# Fitting a minibinder to a helical face of a bacterial glycosyltransferase-like protein

The binder covers a largely hydrophobic surface near the C-terminus of a bacterial glycosyltransferase 2-like domain-containing protein. Helices rich in aromatic and aliphatic side chains form this face, with a few arginines around its edges. None of these binders has been made or assayed, so all structures and effects on binding are computed.

Target sequence: MRRTSFKVSIVIPNWNGKELLKKNLPQVLAAVGTYEIIVVDDCSDDGSADFLQVYKQIKLIKNTFRCGFAASVNKGVAAASGDIVVLLNTDVVPARDFLTYLLPHFNNEQVFAVGCMDRSHENGQIVLRGRGLGGWQHGFWQHRRGEVDKTDTDWVSGGSGAFRKSIWQKLGGMDEIYNPFYWEDIDLSYRAKKAGYSLVFEPHSIVDHFHQSGGIKTAFKPDYIKKISYRNQILFVWNNLTSWSLSIRHFLYLLYHIFRAILKRDMAFIFGFMAACKLISQVALSRRRNRISDLKSDWEL

Starting binder, 74 residues: DDDDFLYFVSFFLNALLSGMSSDEILDELLDYLDDHYGYFSGSSDDEYERFRKLFRKLFDLYLFYFFFFFFFYR

The two are predicted to dock like this:
Amino acid sequence: MRRTSFKVSIVIPNWNGKELLKKNLPQVLAAVGTYEIIVVDDCSDDGSADFLQVYKQIKLIKNTFRCGFAASVNKGVAAASGDIVVLLNTDVVPARDFLTYLLPHFNNEQVFAVGCMDRSHENGQIVLRGRGLGGWQHGFWQHRRGEVDKTDTDWVSGGSGAFRKSIWQKLGGMDEIYNPFYWEDIDLSYRAKKAGYSLVFEPHSIVDHFHQSGGIKTAFKPDYIKKISYRNQILFVWNNLTSWSLSIRHFLYLLYHIFRAILKRDMAFIFGFMAACKLISQVALSRRRNRISDLKSDWEL
Amino acid sequence: DDDDFLYFVSFFLNALLSGMSSDEILDELLDYLDDHYGYFSGSSDDEYERFRKLFRKLFDLYLFYFFFFFFFYR
């Protein structure tokens, strides 16, 4: 297989990340500053946009209202001229050589996305992350962290990963039904695998991930975050599930989970379910768009 | 966990074979909660009725989505 030179674009979504940008952007530019860099500012009110204006090498796209993570990323990818789009969150600093390890994987035309080793800095410790495992369990798609010494992955993070733009466009990008956050990257990876494309985890492509103020956990109440996570987990199933046997299992287990949520007074699940039901017409649109590319059954994944 | 899931599968099969109404299905599910978990032990009549109303609303949404998904969007 002949290696090709890839045109690369960097996309950085930002919402109220001025302090993270001040801290991290010089190191990010040291690593990727020779590439096209697009920052999408999601209507920040912390001075992020003004701070970014002084960087001539950055293309700044400013949302006029809060659009959410998936919408911001989709805008950045649409504006990107590269064959490969690298997504970096504001709290992520890549190693200078991280692209050296990522890009060769794209010589295989079936590779949609390559995930980085995420050195997550948590409470004075480094936790290694970046490889994801998924499976159908109790009527839902379950996801968890995988061991980082293997290269297969069931999703690639939207906060530190590389994506083939041509396949991104064929798949329709991130589904904005998941706004404001969570599940859009898992959904995109699932759709890619169902269309027959490959995902890779590259443990030698290293990023450092620094948890900071201005993140989802500091900007939103825990109950709201949990509600959105449950809503989006339910929407994921409704958007993607096509197997009859898994559909039957889903609906039986959904009733069980509603019953258990009532038993445990889990109001986040209850409100998440109700919120998912309010989006049923958008589910219909998502399903039509998603089914064009399907090659594999849900059981194959 | 799995025992509760098997109960719900068996319950819905029996409900279909017996021709149970939505109200009968709700009452049987509430009885199961009380019998196996003591869920309403110590509850006032007002608390029980608020819980019954919430459960009914969620069950109606579940049935609506079930029929909508299997018959309209499949």
């Amino acid at each position: 297989m002949r290696r090709t030179s890839f045109k690369v674009s960097i996309v950085i979504p930002n919402w109220n990340g001025k302090e993270l940008l001040k801290k991290n952007l010089p190191q990010v530019l040291a690593a990727v500053g020779t590439y096209e860099i697009i920052v999408v500012d999601d209507c920040s009110d912390d001075g992020s946009a003004d701070f970014l204006q002084v960087y001539k090498q950055i293309k700044l796209i400013k949302n006029t209202f809060r659009c959410g993570f998936a919408a911001s990323v989709n805008k950045g990818v649409a504006a990107a001229s590269g064959d490969i789009v690298v997504l970096l969150n504001t709290d992520v600093v890549p190693a200078r050589d991280f692209l050296t390890y990522l890009l060769p994987h794209f010589n295989n035309e079936q590779v949609f996305a390559v995930g980085c080793m995420d050195r997550s800095h948590e409470n004075g410790q480094i936790v290694l992350r970046g490889r994801g495992l998924g499976g159908w369990q109790h009527g839902f798609w379950q996801h968890r962290r995988g061991e980082v010494d293997k290269t297969d992955t069931d999703w690639v993070s939207g906060g530190s990963g590389a994506f083939r733009k041509s396949i991104w466009q064929k798949l329709g990008g991130m589904d904005e039904i998941y706004n404001p956050f969570y599940w859009e990257d898992i959904d995109l990876s699932y759709r890619a695998k169902k269309a027959g494309y490959s995902l890779v985890f590259e443990p030698h492509s290293i990023v450092d991930h620094f948890h900071q103020s201005g993140g989802i956990k500091t900007a939103f109440k825990p109950d709201y975050i949990k509600k959105i996570s449950y809503r989006n987990q339910i929407l994921f199933v409704w958007n993607n599930l096509t197997s009859w046997s898994l559909s039957i299992r889903h609906f039986l287990y959904l009733l069980y989970h509603i019953f258990r949520a009532i038993l445990k007074r889990d109001m986040a699940f209850i409100f998440g379910f109700m919120a998912a039901c309010k989006l049923i017409s958008q589910v219909a649109l998502s399903r039509r768009r998603n089914r064009i590319s399907d090659l594999k059954s849900d059981w194959e994944l | 966990d799995d025992d509760d899931f098997l109960y719900f599968v068996s319950f819905f099969l029996n409900a279909l074979l017996s021709g149970m109404s939505s109200d009968e299905i709700l009452d049987e599910l509430l009885d199961y909660l009380d019998d196996h978990y003591g869920y309403f032990s110590g509850s006032s009549d007002d608390e029980y009725e608020r819980f019954r109303k919430l459960f009914r609303k969620l069950f109606d949404l579940y049935l609506f989505y079930f029929f909508f998904f299997f018959f309209f969007y499949r």

The binder's first two helices lie against the target's L252–L263 stretch, while its third runs from target I262 to W244 and R287. Each round makes substitutions in the parent, the best design so far, and is compared with it.

## 1. D1E/F70Y

Predicted binding is essentially unchanged, and the parent stays. The longer E1 forms a salt bridge with target R260, which D1 only grazes. Meanwhile Y70 loses the hold that F70 has on target W244, S247, I248 and F251, so a gain and a loss may be cancelling.

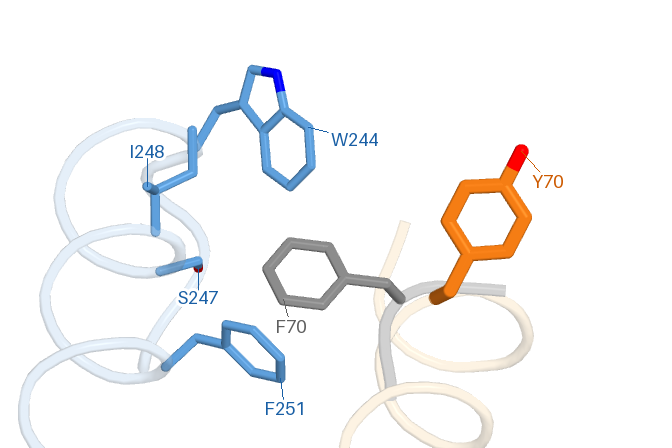
F70Y beside target W244, S247, I248 and F251, with the old side chain gray, the new one orange and target residues blue. The close-ups each come from a single predicted structure, whose polar contacts are dashed; the text follows the consensus of the predictions, so the two can differ.

## 2. L29I

Predicted affinity stays about level, so L29 remains. In helix 2, isoleucine rests against target F259 where leucine only brushes it, but the closer contact brings no clear benefit.

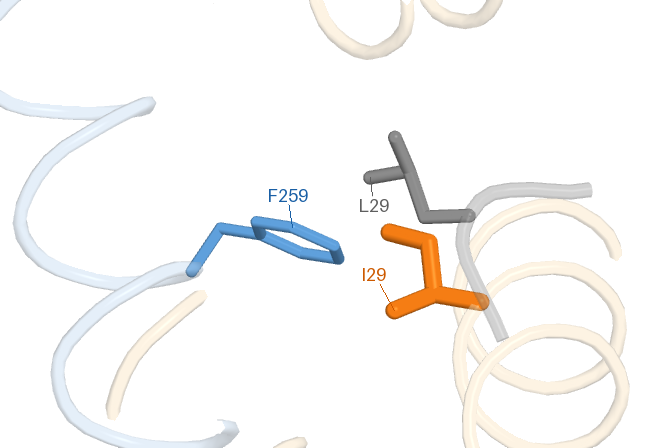
L29I with target F259.

## 3. F8L/F66H

The pair is computed to be roughly neutral and is not kept. In helix 1, L8 preserves the phenylalanine's contacts with target Y256 and F259. In helix 3, H66 keeps target F251 and adds W238. Both replacements apparently cover enough of the same surface.

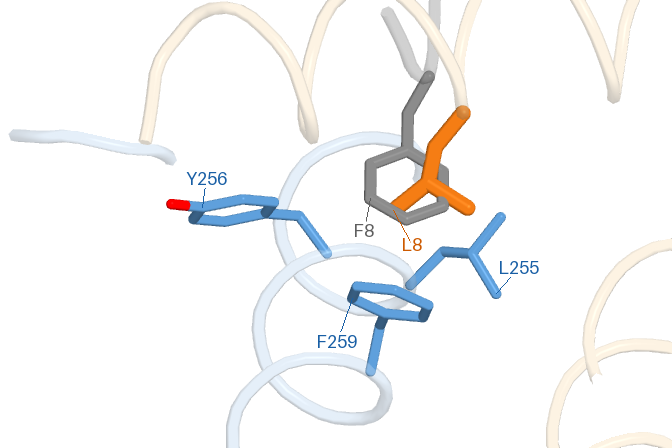
F8L with target L255, Y256 and F259.

## 4. F5Y

Predicted binding hardly changes, and F5 stays. Phenylalanine lies against target L252 and Y253, whereas tyrosine retains only Y253 and shows no hydrogen bond to the target from its added hydroxyl.

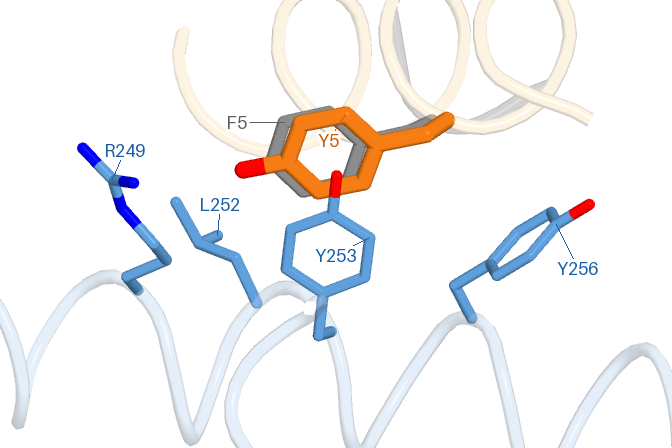
F5Y near target R249, L252, Y253 and Y256.

## 5. L58K/Y73T

Predicted affinity falls sharply, and the variant is dropped. In the parent, L58 sits among target I258, I262, I270, F273 and M274, and Y73 touches A284. The variant cannot be placed reliably on the target, so its contacts are unknown. Burying a charged lysine in that oily patch is a plausible cause, though Y73T may contribute.

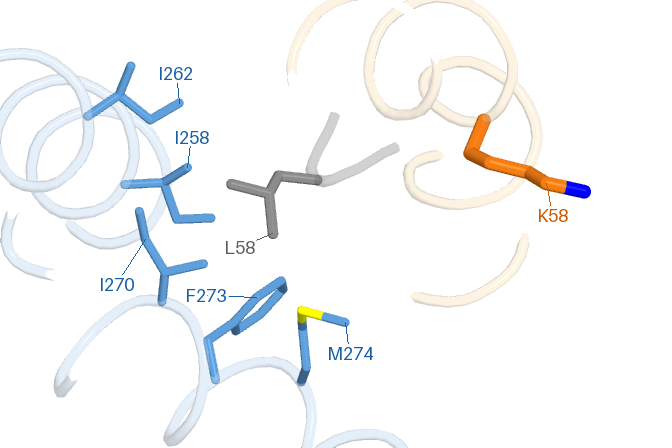
L58K, laid onto the parent's pose, among target I258, I262, I270, F273 and M274.

## 6. Y39F/R74Q

Predicted affinity is about the same, and the parent is retained. In a binder loop, F39 gives up the tyrosine's hydrogen bond to the target I262 backbone but leans on I262 and L263. At the C-terminus, Q74 removes a positive charge near target R287 and keeps W244, yet loses the arginine's hydrogen bond to the T242 backbone. These effects may offset one another.

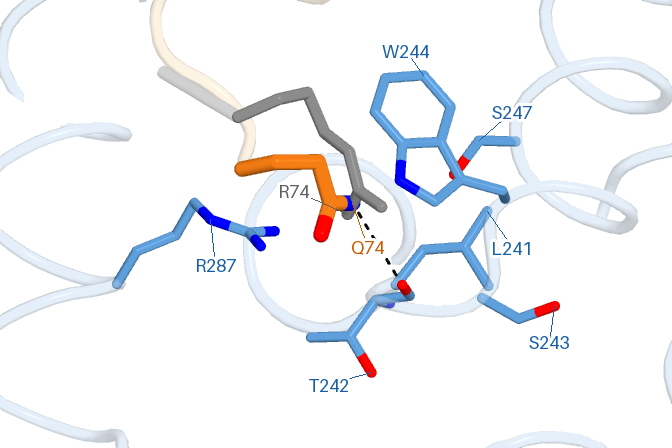
R74Q near target T242, W244 and R287.

## 7. F51E/Y73L

Predicted affinity rises, and this variant becomes the parent. L73 keeps the tyrosine's contact with target A284 and adds R287, including a backbone hydrogen bond. E51 gives up the phenylalanine's contact with target I262 and puts a negative charge near R265, though it scarcely reaches it. Either substitution could account for the gain.

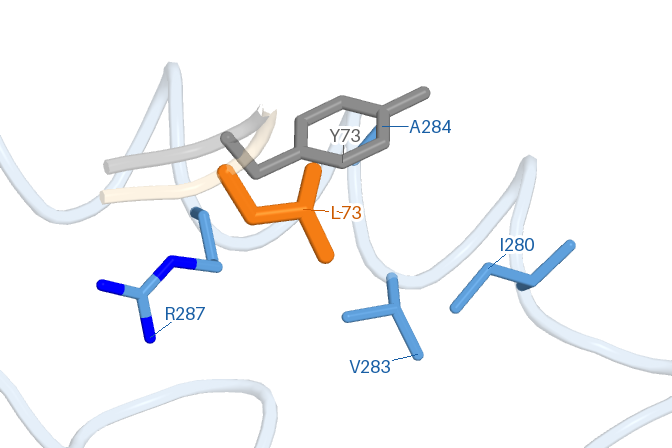
Y73L with target I280, V283, A284 and R287.

## 8. L58P

This substitution is computed to be favorable and is carried forward. Of the leucine's hydrophobic partners, proline keeps only target I270. Elsewhere, binder L13 gains target L252, and L26 and L29 gain F259, while D1, Y32 and Y39 lose contacts. Proline is small and tends to bend helices, so it may let the binder settle differently against the target.

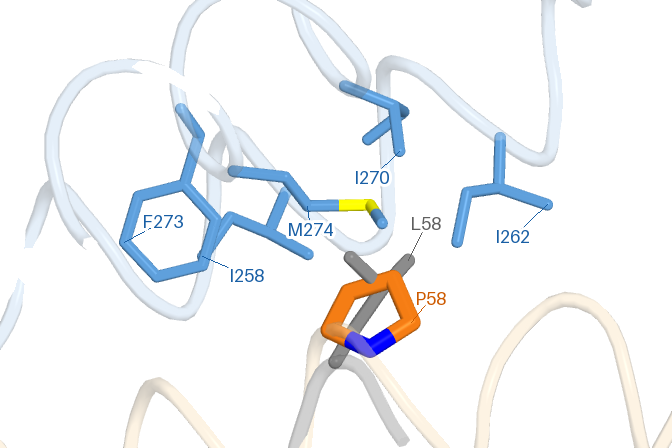
L58P with target I258, I262, I270, F273 and M274.

## 9. Y65V

Predicted binding is improved, and V65 joins the parent. Y65 touches target C277 and I280 and hydrogen-bonds to the C277 backbone. Valine forgoes that bond and nestles among W238, F251 and C277, while binder P58 eases away from target I270. A compact hydrophobic group seems to suit this aromatic-lined spot better than a long ring.

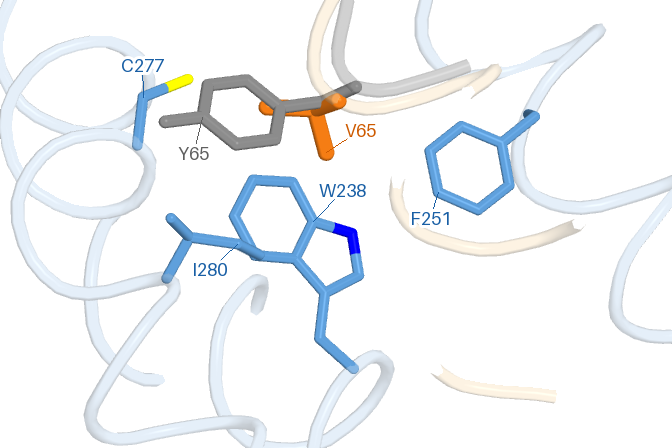
Y65V with target W238, F251, C277 and I280.

## 10. F12I

The variant is expected to be a weaker binder, so F12 stays. Both side chains touch target L252 and L255, although binder L54 loses target I262. These contacts do not fully explain the decline, but isoleucine may fill the space less well than a broad ring.

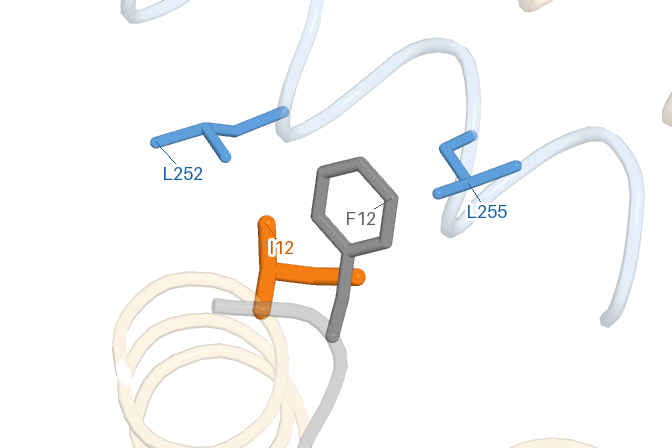
F12I with target L252 and L255.

## 11. S43M/R74S

Predicted affinity is higher, and both substitutions are kept. Loop position 43 makes no lasting target contact as either residue. S74 only skims target W244 and R287, giving up the arginine's hydrogen bonds to T242 and R291 but also its repulsion with R287. Charge relief may help, yet Q74 removed the same charge in round 6 without a net gain, and an indirect effect of M43 remains possible.

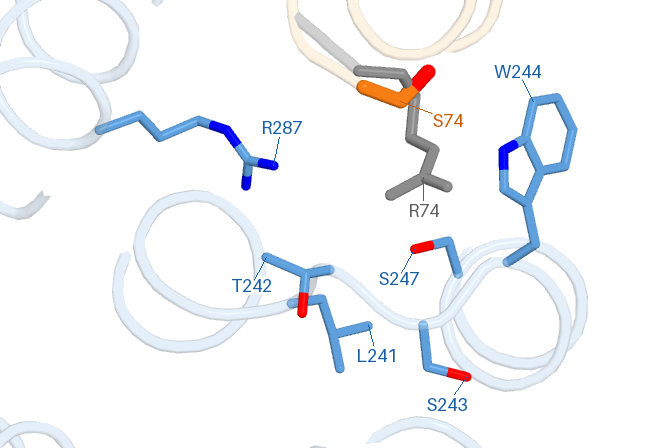
R74S near target T242, W244 and R287.

## 12. P58I

Predicted affinity falls, and proline is retained. Isoleucine presses against target I270 and F273, which P58 only brushes. Binder Y32 and Y39 regain contacts, but D4 loses its hydrogen bond to target Y256, V9 loses L252 and L26 loses F259. This partly reverses round 8, suggesting that position 58 matters through how it seats the whole binder.

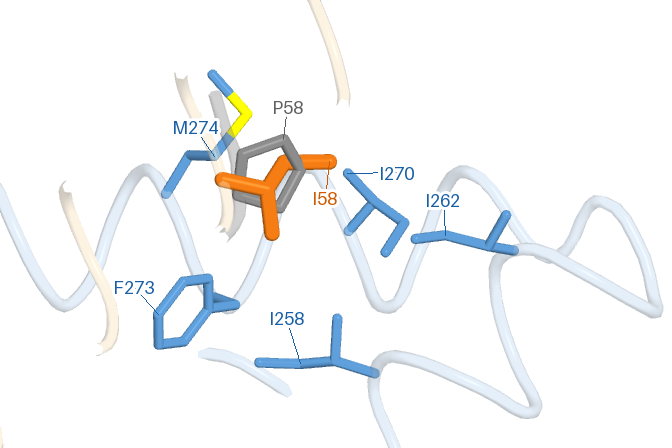
P58I with target I258, I262, I270, F273 and M274.

## 13. F11I/Y62F

The pair is computed to be favorable and gives the new parent. Position 11 has no stable target contact before or after. F62 keeps target F251, L254, L255 and I258, but loses F273 and the tyrosine's hydrogen bond to the F251 backbone. A hydroxyl may cost more to bury here than its bond repays, although I11 could also act through the binder's fold.

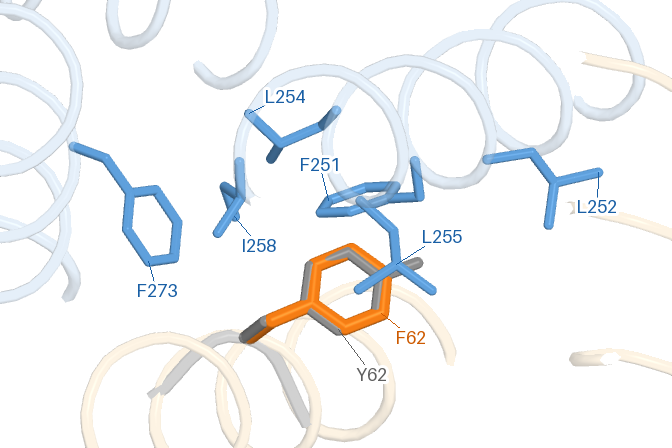
Y62F with target F251, L254, L255, I258 and F273.

## 14. L54I

Predicted binding is practically unchanged, so L54 stays. Both isomers rest on target I262, and this helix 3 position seems indifferent to where the side chain branches.

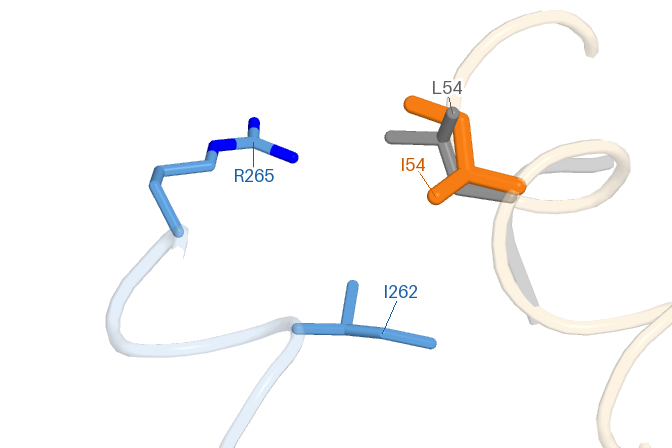
L54I near target I262 and R265.

## 15. F8V/L54Q

Predicted affinity is far lower, and the parent stands. V8 keeps target L255 and Y256 but no longer reaches F259, and polar Q54 all but loses the leucine's contact with I262. Binder D4 and Y37 also lose their hydrogen bonds to target Y256 and R260. The larger L8 and hydrophobic I54 were tolerated earlier, so lost hydrophobic coverage is a likely cause, though the two sites cannot be separated.

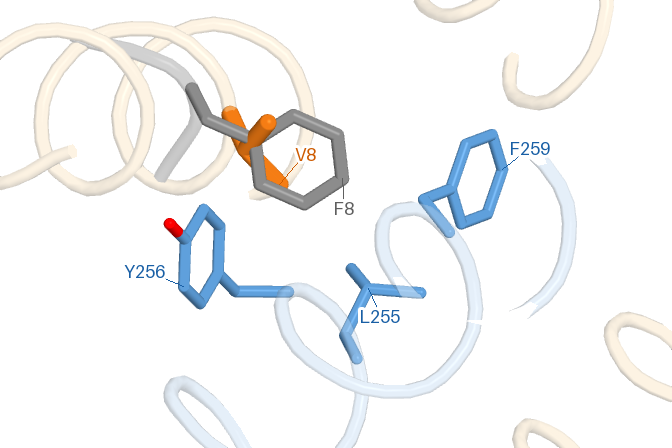
F8V with target L255, Y256 and F259.

## 16. L61M/F69W

Predicted affinity barely moves, and neither substitution is adopted. Like leucine, M61 touches target F273, M274 and C277. W69 keeps the phenylalanine's contacts with target W238, F251 and R287 and extends to L241 and S247, but the wider footprint brings no evident net gain.

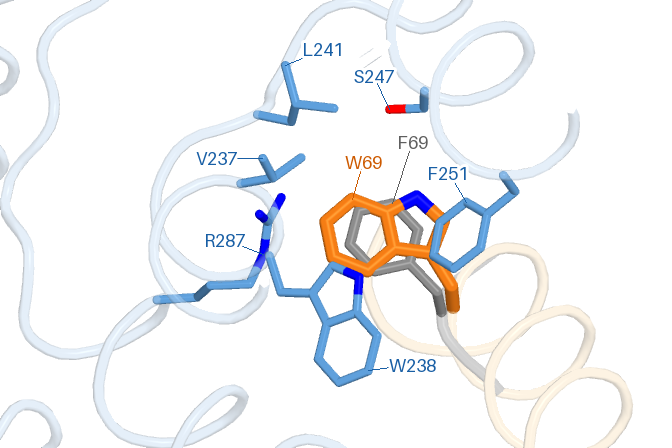
F69W with target W238, L241, S247, F251 and R287.

## 17. F5L/F12L

Predicted binding is greatly reduced, and the variant is discarded. L5 keeps target L252 and Y253 but loses Y256, while L12 keeps L255 but loses L252. Binder L13 also leaves target L252, and the D4 and Y37 hydrogen bonds disappear. Shrinking both rings probably loosens helix 1, in keeping with round 10, though their shares are unknown.

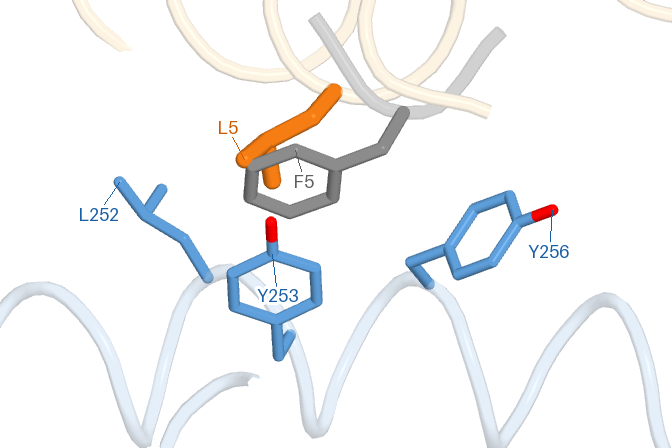
F5L with target L252, Y253 and Y256.

## The final design

The best design is the parent from round 13, carrying F11I/S43M/F51E/L58P/Y62F/Y65V/Y73L/R74S. Its predicted affinity is far higher than that of the starting binder, and its interface is modelled with confidence.

Final sequence: DDDDFLYFVSIFLNALLSGMSSDEILDELLDYLDDHYGYFSGMSDDEYERERKLFRKPFDLFLFVFFFFFFFLS

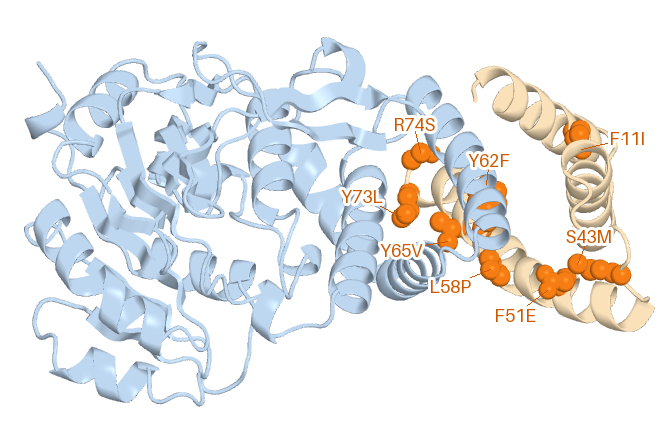
The final complex, with the target pale blue, the binder pale orange and side chains that differ from the start as orange spheres.

## What this target wants from a binder

The predictions favor broad hydrophobic coverage of target L252, L255, Y256 and F259. Binder F5, F8 and F12 supply much of it, with helix 2 leucines also covering F259. Position 12 prefers phenylalanine to isoleucine, whereas position 5 tolerates tyrosine and position 8 appears to accept leucine.

Along helix 3, the favored design has an aliphatic residue at 54 against target I262, and F62, F66, F69 and F70 around target F251. Smaller side chains do better at two sites: proline at 58, and valine at 65 beside target W238 and C277. At the edges, binder L73 meets target A284 and R287, E51 forms a salt bridge with R265, and D4 and Y37 hydrogen-bond to Y256 and R260, though none of these is tested alone.

The predictions argue against shrinking the helix 1 rings together and against refilling position 58 with a bulky aliphatic group. Lysine at 58 and glutamine at 54 also look risky, although each was tried only alongside another substitution.